# Side-chain substitutions in a minibinder against a Porticoccus adenine methyltransferase

The target was an adenine methyltransferase from Porticoccus sp., or possibly one domain of it.

Target sequence: MSRTDWETPQDFFDELDKEFHFRLDVCANDDNAKCNNYITEKLNGLTREWTDRFDLLNSCWMNPPYDRSIGLWMKKAYEESQKGNTVVCLIQGRSTDTKWWHNYVMKSSEIRFIKNRLHFGMDGKFSRANISSVVVIFRPYCKGYPTLSSIDTKGKELRERR

The starting design was a 71-residue minibinder: MTAEEIFDYLVELHKRDPEAARRYIDERVPDRDTRHLLQHAIRLVAVDAEQLPDEIIEKIKKVFVRVWREQ

This is the structural model for those sequences.
């Protein structure tokens, strides 16, 4: 899997963007970036500061590579949140038994489970994901265990009214 | 209103009507990157202030005021 080739569905991103107003895409390329400001694979987001040039706290979108480096990205996202940044991550809904899941994801503010499969784009063609997806949200200075919720593939909350 | 007063006004406005706070800046700030910076500063304080140290809140306000005066 090429970490910079995949594009998140625009309507899904747009729904989250209404809530979070993303200013930085921390893992993108010129073709798939979701924010005007983005960090390319060459610049490597793991080695960069995610705050903006005025040291203001940022709202960051992260669709990291789904490979052996994922734990480093989740560690970085958590660390950036402890500096006050908001980081919203789109990752696969698996590997809940790993050290990085428990060290970092379980310290996030919120996990939104996506019902059904997202279609990710590559070279203008969107394909159904082979694995489920979740959104992990690290709010500024987050601590404690995350809340859990469910969303659809358009990013809208799924809940039964009572 | 001074830049400081505008900051305080927009923080309170954002708490009740975020889109109105965005429009206030959209209508008065022509440069896109500057608009996004100013809107972000307001949102940080309006939404996250309870979680932010006071010195960070003051830094955010100072950045807003400087940028507003210079635009």
């Amino acid at each position: 899997m090429s970490r910079t080739d995949w594009e998140t569905p625009q309507d899904f991103f747009d729904e989250l963007d209404k809530e979070f107003h993303f200013r930085l895409d921390v893992c993108a390329n010129d073709d798939n970036a979701k924010c005007n400001n983005y960090i390319t694979e060459k610049l490597n987001g793991l080695t960069r500061e995610w705050t903006d040039r005025f040291d203001l706290l940022n709202s960051c979108w992260m669709n990291p590579p789904y490979d052996r480096s994922i734990g480093l990205w989740m560690k970085k996202a958590y660390e950036e949140s402890q500096k006050g940044n908001t980081v919203v991550c789109l990752i696969q809904g698996r590997s809940t038994d790993t050290k990085w899941w428990h060290n970092y994801v379980m310290k996030s503010s919120e996990i939104r489970f996506i019902k059904n499969r997202l279609h990710f784009g590559m070279d203008g063609k969107f394909s159904r994901a082979n694995i489920s997806s979740v959104v992990v949200i690290f709010r500024p200075y987050c601590k404690g265990y995350p809340t859990l919720s469910s969303i659809d593939t358009k990013g809208k909350e799924l809940r039964e009214r009572r | 209103m001074t830049a400081e007063e505008i900051f305080d006004y927009l923080v309170e406005l954002h708490k009740r009507d975020p889109e109105a706070a965005r429009r206030y800046i959209d209508e008065r700030v022509p440069d896109r990157d500057t608009r996004h910076l100013l809107q972000h500063a307001i949102r940080l304080v309006a939404v996250d202030a309870e979680q932010l140290p006071d010195e960070i809140i003051e830094k955010i306000k100072k950045v807003f005021v400087r940028v507003w005066r210079e635009q």

The site on the target was mostly loops. It took in the helical stretch Asp17 to Phe20, the loop residues His21 to Arg23, Asn36, Asn37, Asp52, Phe54 to Asn58 and Arg139 to Tyr141, and the strand residues Ser59 and Thr86.

All structures and binding effects here came from computation, not from experiment. The starting binder could not be placed on the target with confidence. Each step was made on the best design so far, called the working design, and compared with it.

## Step 1: Ile56Val

With Ile56Val, in the binder's fourth helix, the design was predicted to bind better. It now had a credible pose, in which Val56 lay against target Leu57. Valine is one carbon smaller than isoleucine and may have fitted more easily, though there was no reliable earlier pose to compare. This became the working design.

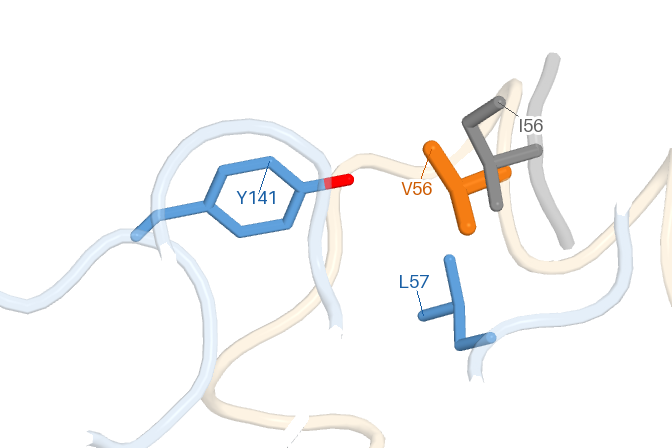
Ile56Val with target Leu57 and Tyr141, showing the old side chain in gray, the new one in orange and target residues in blue. The close-ups each come from a single predicted structure, whose polar contacts are dashed; the text follows the consensus of the predictions, so the two can differ.

## Step 2: Leu37Val

Leu37Val, in the third helix, was expected to hurt. Leucine had rested against target Phe54 and Leu56, and with valine the binder had no dependable placement. The shorter side chain probably could not reach across that hydrophobic patch. Leu37 stayed.

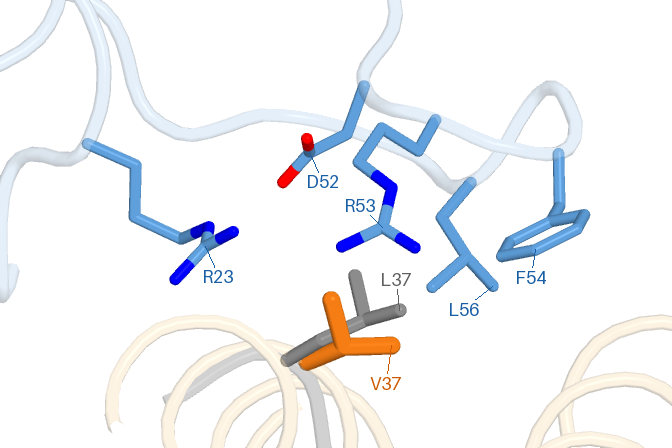
Leu37Val laid onto the earlier pose, with target Arg23, Asp52, Arg53, Phe54 and Leu56.

## Step 3: Gln51Asn

Predicted affinity was lower with Gln51Asn, also in the third helix. Glutamine had only grazed target Arg139, Pro140 and Tyr141, yet shortening it left the pose uncertain. Such light contact did not explain the result well, although asparagine's weaker helix preference may have mattered. The substitution was dropped.

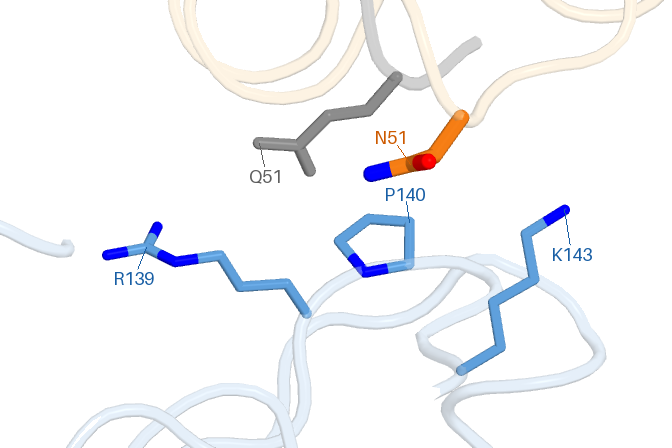
Gln51Asn with target Arg139, Pro140 and Lys143.

## Step 4: Leu37Val, Leu44Val and Gln51Glu

Combining Leu37Val, Leu44Val and Gln51Glu made the design less likely to bind, by the model, and no clear pose remained. The leucines had covered target Phe54, Leu56 and Leu57, while Gln51 had brushed the Arg139 loop. Leu37Val had already been unfavorable alone, so the effects of the other two could not be read. None was kept.

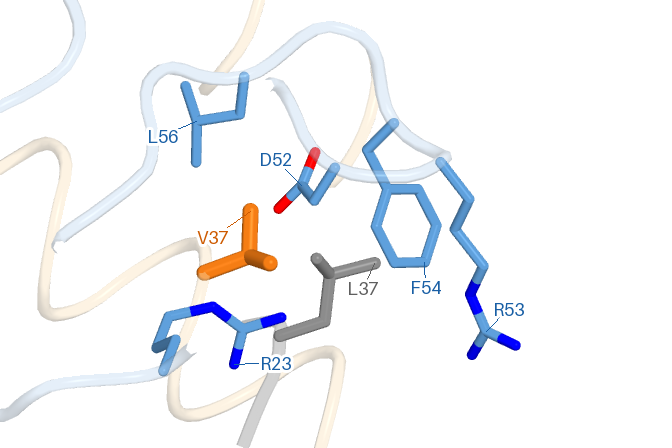
Leu37Val with target Arg23, Asp52, Arg53, Phe54 and Leu56.

## Step 5: His40Lys, Pro53Val and Val56Leu

The variant carrying His40Lys, Pro53Val and Val56Leu was predicted to bind far worse. In the working design, His40 in the third helix touched target Arg23 and hydrogen-bonded to the backbone of target Leu57. Pro53, in a binder loop, leaned on target Tyr141, and Val56 met target Leu57.

The variant could not be positioned reliably. A lysine near target Arg23, a looser loop or extra bulk at position 56 could each have contributed, and all three substitutions were discarded.

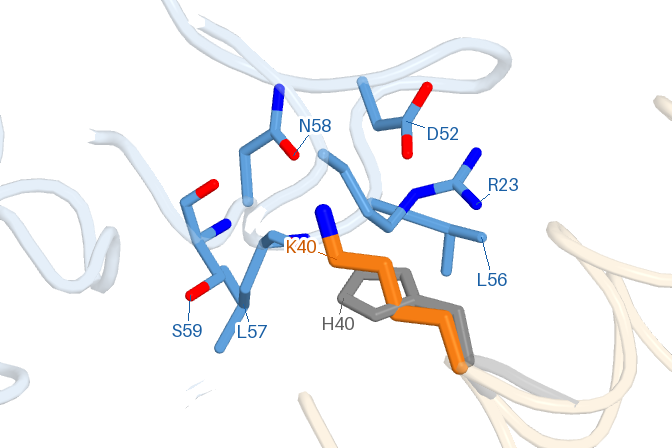
His40Lys laid onto the earlier pose, with target Arg23, Asp52, Leu56, Leu57, Asn58 and Ser59.

## Step 6: Leu37Glu

Leu37Glu lowered predicted affinity. The pose in which leucine met target Phe54 and Leu56 gave way to an uncertain one. A carboxylate is costly to bury against nonpolar groups, so, taken with the valine result, this suggested that the position needed both reach and hydrophobic character. Leucine was retained.

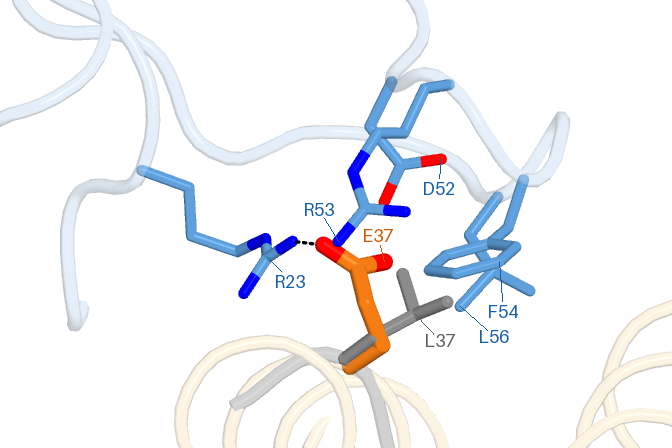
Leu37Glu with target Arg23, Asp52, Arg53, Phe54 and Leu56.

## Step 7: Lys59Arg

By the model, Lys59Arg in the fourth helix left the design less likely to bind. Lysine had formed a salt bridge with target Asp55, whereas the arginine variant had no settled pose. Both residues are positive, so the broader guanidinium group may have suited the local geometry less well. Lys59 stayed.

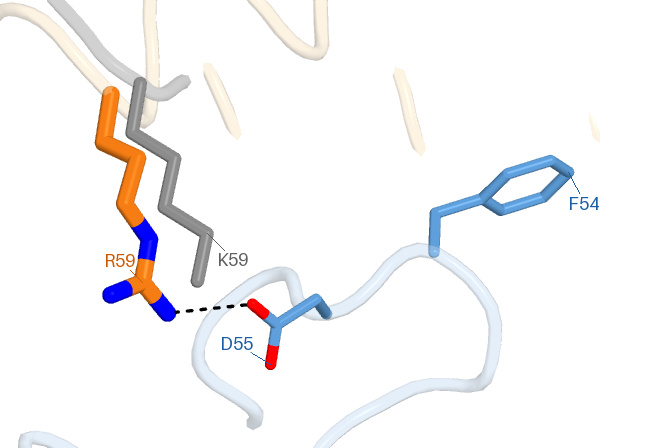
Lys59Arg with target Phe54 and Asp55.

## Step 8: Leu44Ile

Leu44Ile, in the third helix, was expected to hurt a great deal. Leucine had sat against target Leu57, and its isomer left the binder without a trustworthy placement. Isoleucine branches right next to the backbone, which changes its shape and makes it less comfortable in a helix. Hydrophobicity alone was apparently not enough, and the substitution was rejected.

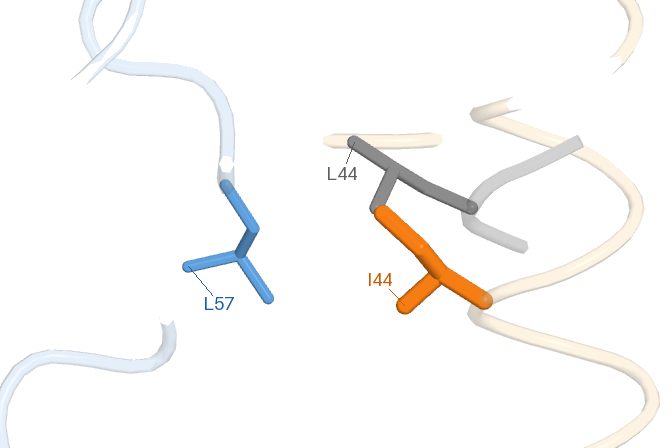
Leu44Ile with target Leu57.

## Step 9: His36Lys

His36Lys, in the third helix, was predicted to bind far better. His36 had offered a hydrogen bond from its backbone to target Arg23. Lys36 formed a salt bridge with target Asp17, hydrogen-bonded to the backbone of target Phe22, and lay along target His21 and Arg23. A long, flexible chain with a positive tip seemed well matched to this spot.

The wider interface shifted too. Binder Arg22 gained contact with target Lys18 and His21, and binder Arg32 hydrogen-bonded to target Asn36, while binder Val63, Arg66 and Val67 stopped packing against target Phe54. This became the working design.

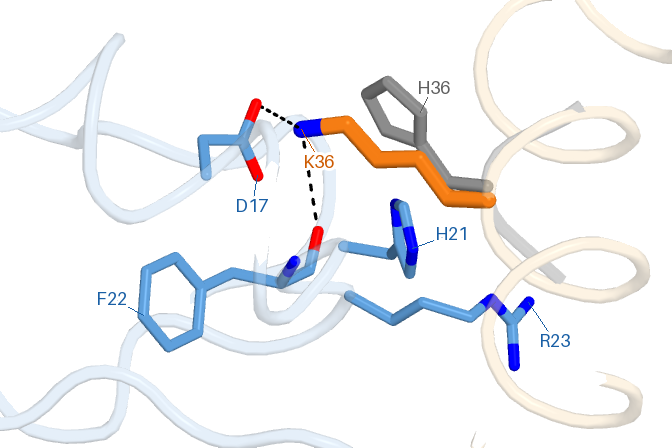
His36Lys, with the old binder laid onto the new pose, beside target Asp17, His21, Phe22 and Arg23.

## Step 10: Arg22His

Predicted affinity fell with Arg22His, in the second helix. Arginine had stretched across target Lys18 and His21, but histidine kept only the His21 contact, probably because it was too short to span both. Arg22 stayed.

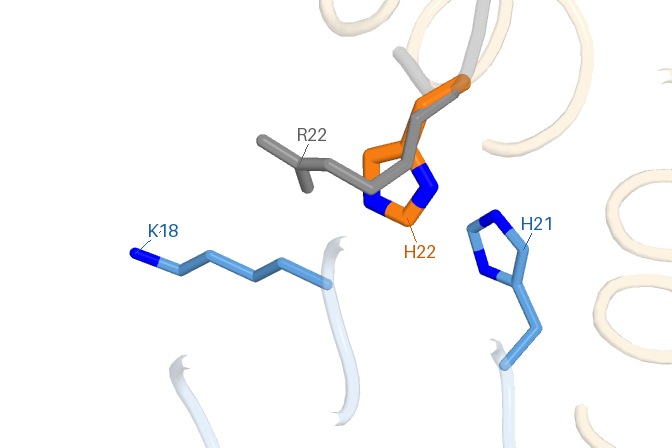
Arg22His with target Lys18 and His21.

## Step 11: Arg22Asp

Arg22Asp made the design much less likely to bind, by the model. Aspartate held neither of arginine's contacts, with target Lys18 or His21. Binder Val63, Arg66 and Val67 returned to target Phe54, but contacts with target Asn36 and Pro140 were lost. Besides being short, aspartate may have been repelled by target Asp17 and Glu19. It was not kept.

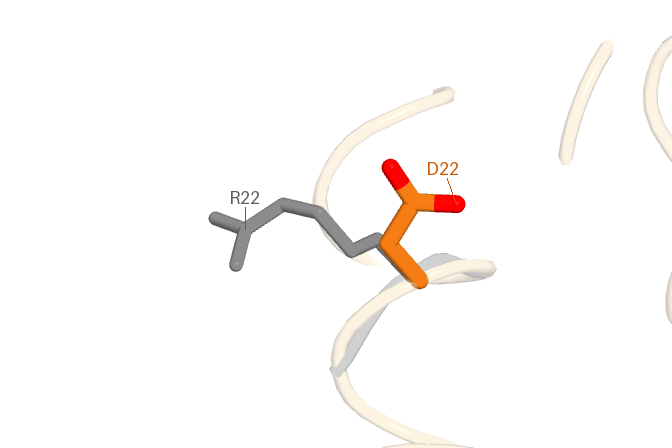
Arg22Asp, with the old binder laid onto the new pose and no target residue close enough to draw.

## Step 12: Leu37Gln, His40Ser and Asp48Arg

Together, Leu37Gln, His40Ser and Asp48Arg gave a much lower predicted affinity. All three lay in the third helix. Leu37 had touched target Arg23, Phe54 and Leu56. His40 had met target Asn58 and Ser59, hydrogen-bonding to the Asn58 backbone. Asp48 had paired with target Arg139 and rested on Pro140.

No convincing pose survived. The set made a hydrophobic contact polar, shrank a ring to a small side chain and reversed a salt-bridge charge, so the blame could not be divided. The working design was unchanged.

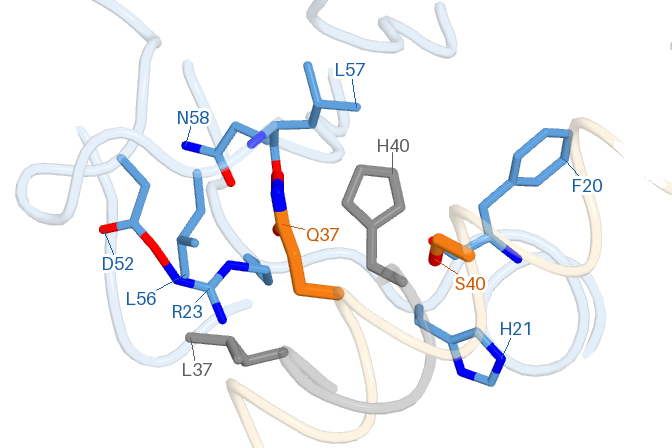
His40Ser and Leu37Gln with target Phe20, His21, Arg23, Asp52, Leu56, Leu57 and Asn58.

## Step 13: Lys36Arg, Arg43Lys and Leu44Phe

Lys36Arg, Arg43Lys and Leu44Phe, all in the third helix, were jointly predicted to bind far worse. Arg36 reproduced lysine's contacts. Lys43 kept the salt bridge to target Glu19 and sat near the like-charged target Arg139, but lost arginine's hydrogen bond to the Glu19 backbone and its packing against Glu19 and Phe20. Phe44 left target Leu57 for Arg139 and Pro140.

Elsewhere, binder His40 gained target Thr86, while hydrogen bonds to target Asn36 disappeared. The contacts pointed more toward positions 43 and 44 than 36, but no substitution was isolated, and none was carried forward.

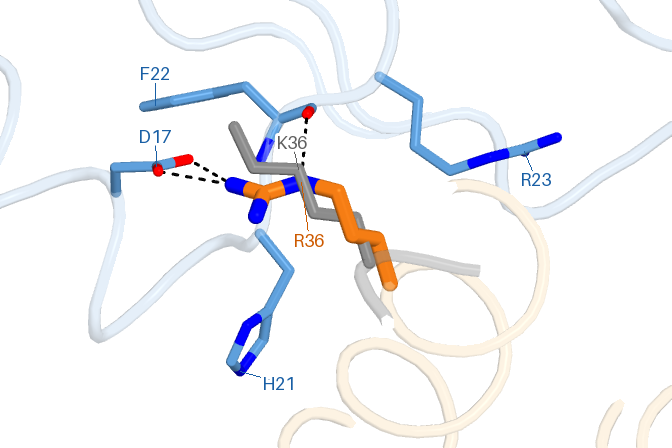
Lys36Arg with target Asp17, His21, Phe22 and Arg23.

## Step 14: Arg22Glu

Arg22Glu was expected to hurt badly. Although longer than aspartate, glutamate also gave up target Lys18 and His21 and found no lasting partner. Binder Arg32 and Asp33 lost hold of target Asn36, and new packing by binder His40, Arg43 and Leu52 evidently did not compensate. Both acids fared much worse than arginine, which suggested that negative charge was unwelcome here. Arg22 remained.

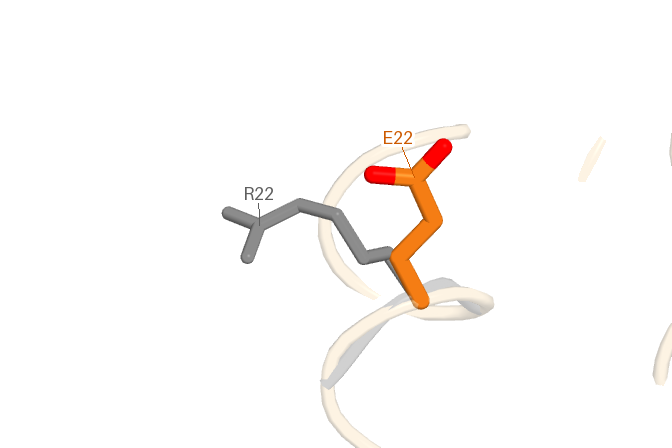
Arg22Glu, with the old binder laid onto the new pose and no target residue near enough to show.

## Step 15: Glu19Asp, Arg35Ala and Arg66Lys

With Glu19Asp, Arg35Ala and Arg66Lys, the binder was more likely to bind, by the model. Its positions 19 and 35, in the second and third helices, had no steady contact with the target before or after. In the fourth helix, Arg66 had just skimmed target Phe54, and Lys66 did not engage it. The hydrogen bond from binder Arg32 to target Asn36 was also lost.

The contacts did not explain the gain. An effect on the binder's own fold or charge was possible, but no single substitution could be credited. All three entered the working design.

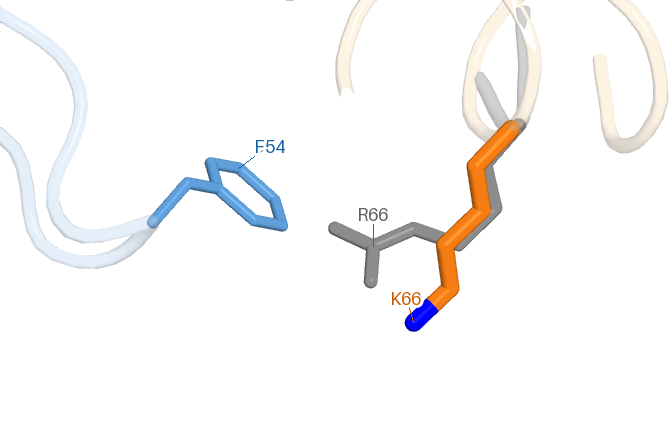
Arg66Lys with target Phe54.

## Step 16: Arg22Tyr

The Arg22Tyr variant was predicted to bind worse. Like histidine, tyrosine touched target His21 but not Lys18. Hydrogen bonds from binder His40 to target Asn58 and from binder Val47 to target Arg139 also disappeared. Since even a large ring did not replace arginine, flexible reach and positive charge probably mattered more than size. Tyrosine was not adopted.

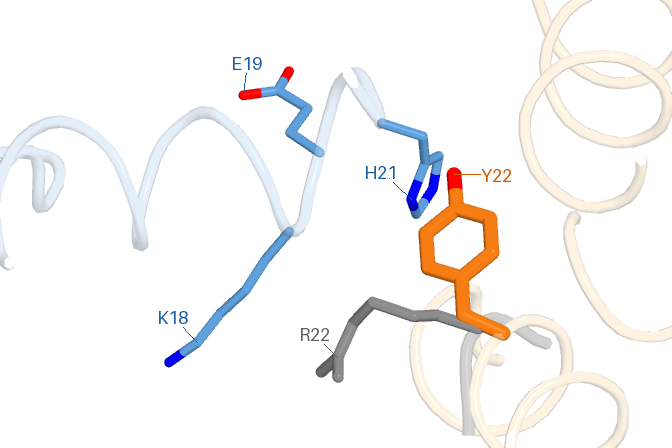
Arg22Tyr with target Lys18, Glu19 and His21.

## Step 17: Lys36Tyr

Lys36Tyr brought predicted affinity down. Tyrosine fitted against target Asp17, His21, Phe22 and Arg23, but replaced the Asp17 salt bridge with a hydrogen bond and lost the bond to the Phe22 backbone. Binder Arg32 took over a salt bridge to Asp17, while binder Gln39 lost its hydrogen bond to target His21. Filling the space seemed less valuable than lysine's charged tip, and Lys36 stayed.

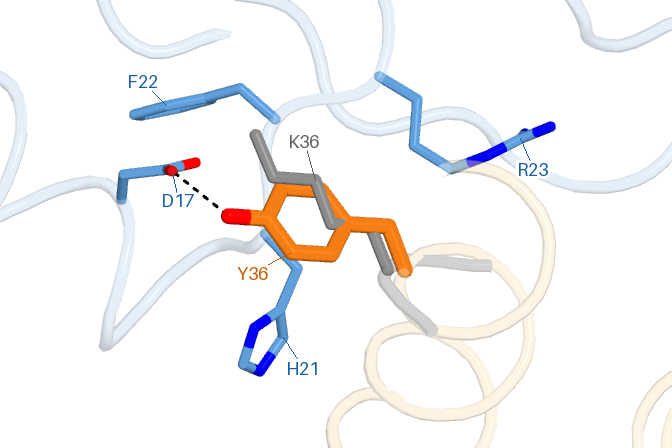
Lys36Tyr with target Asp17, His21, Phe22 and Arg23.

## The resulting design

The best design came from step 15 and carried Glu19Asp, Arg35Ala, His36Lys, Ile56Val and Arg66Lys. It had a confidently modelled interface and was predicted to bind far better than the start.

Final sequence: MTAEEIFDYLVELHKRDPDAARRYIDERVPDRDTAKLLQHAIRLVAVDAEQLPDEVIEKIKKVFVKVWREQ

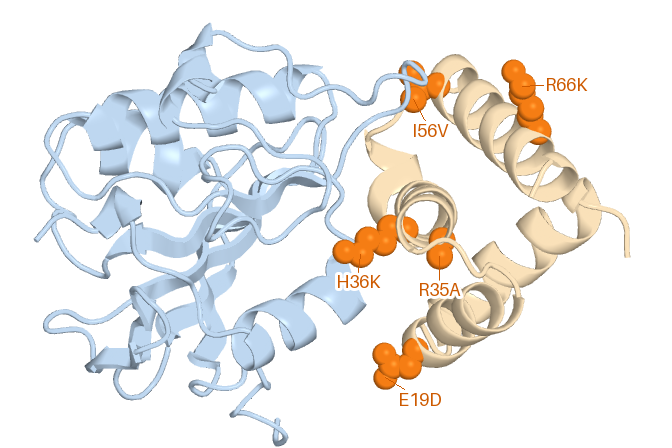
The whole final complex, with the target in pale blue, the binder in pale orange and side chains that differ from the start as orange spheres.

## What this target wanted from a binder

The predictions favored an interface built around the binder's third helix, with long, positive side chains facing the target's Asp17 to Arg23 stretch. Lys36 paired with target Asp17, Arg43 paired with target Glu19, and Arg22 reached from the second helix to target Lys18 and His21. Support for Lys36 and Arg22 came from single substitutions, whereas Arg43 was only changed in combination.

On the hydrophobic side, they favored leucine at binder position 37, against target Phe54 and Leu56, and at 44, against target Leu57. Binder Ile60 and Val63 also covered target Leu56, and Leu52 met target Tyr141. Valine was preferred to isoleucine at binder position 56, although it was not among the final contacts.

Polar contacts completed the modelled interface. Binder Lys59 paired with target Asp55 and binder Asp48 with target Arg139. Binder His40 hydrogen-bonded to the backbone of target Leu57 and Asn58, binder Gln39 to target His21, and binder Asp33 to target Asn36.

The predictions argued most strongly against acids at binder position 22 and isoleucine at 44. They also disfavored histidine or tyrosine at 22 and 36, and valine or glutamate at 37. Even the conservative Gln51Asn and Lys59Arg lowered predicted affinity, so matching a side chain's general class was often not enough at this site.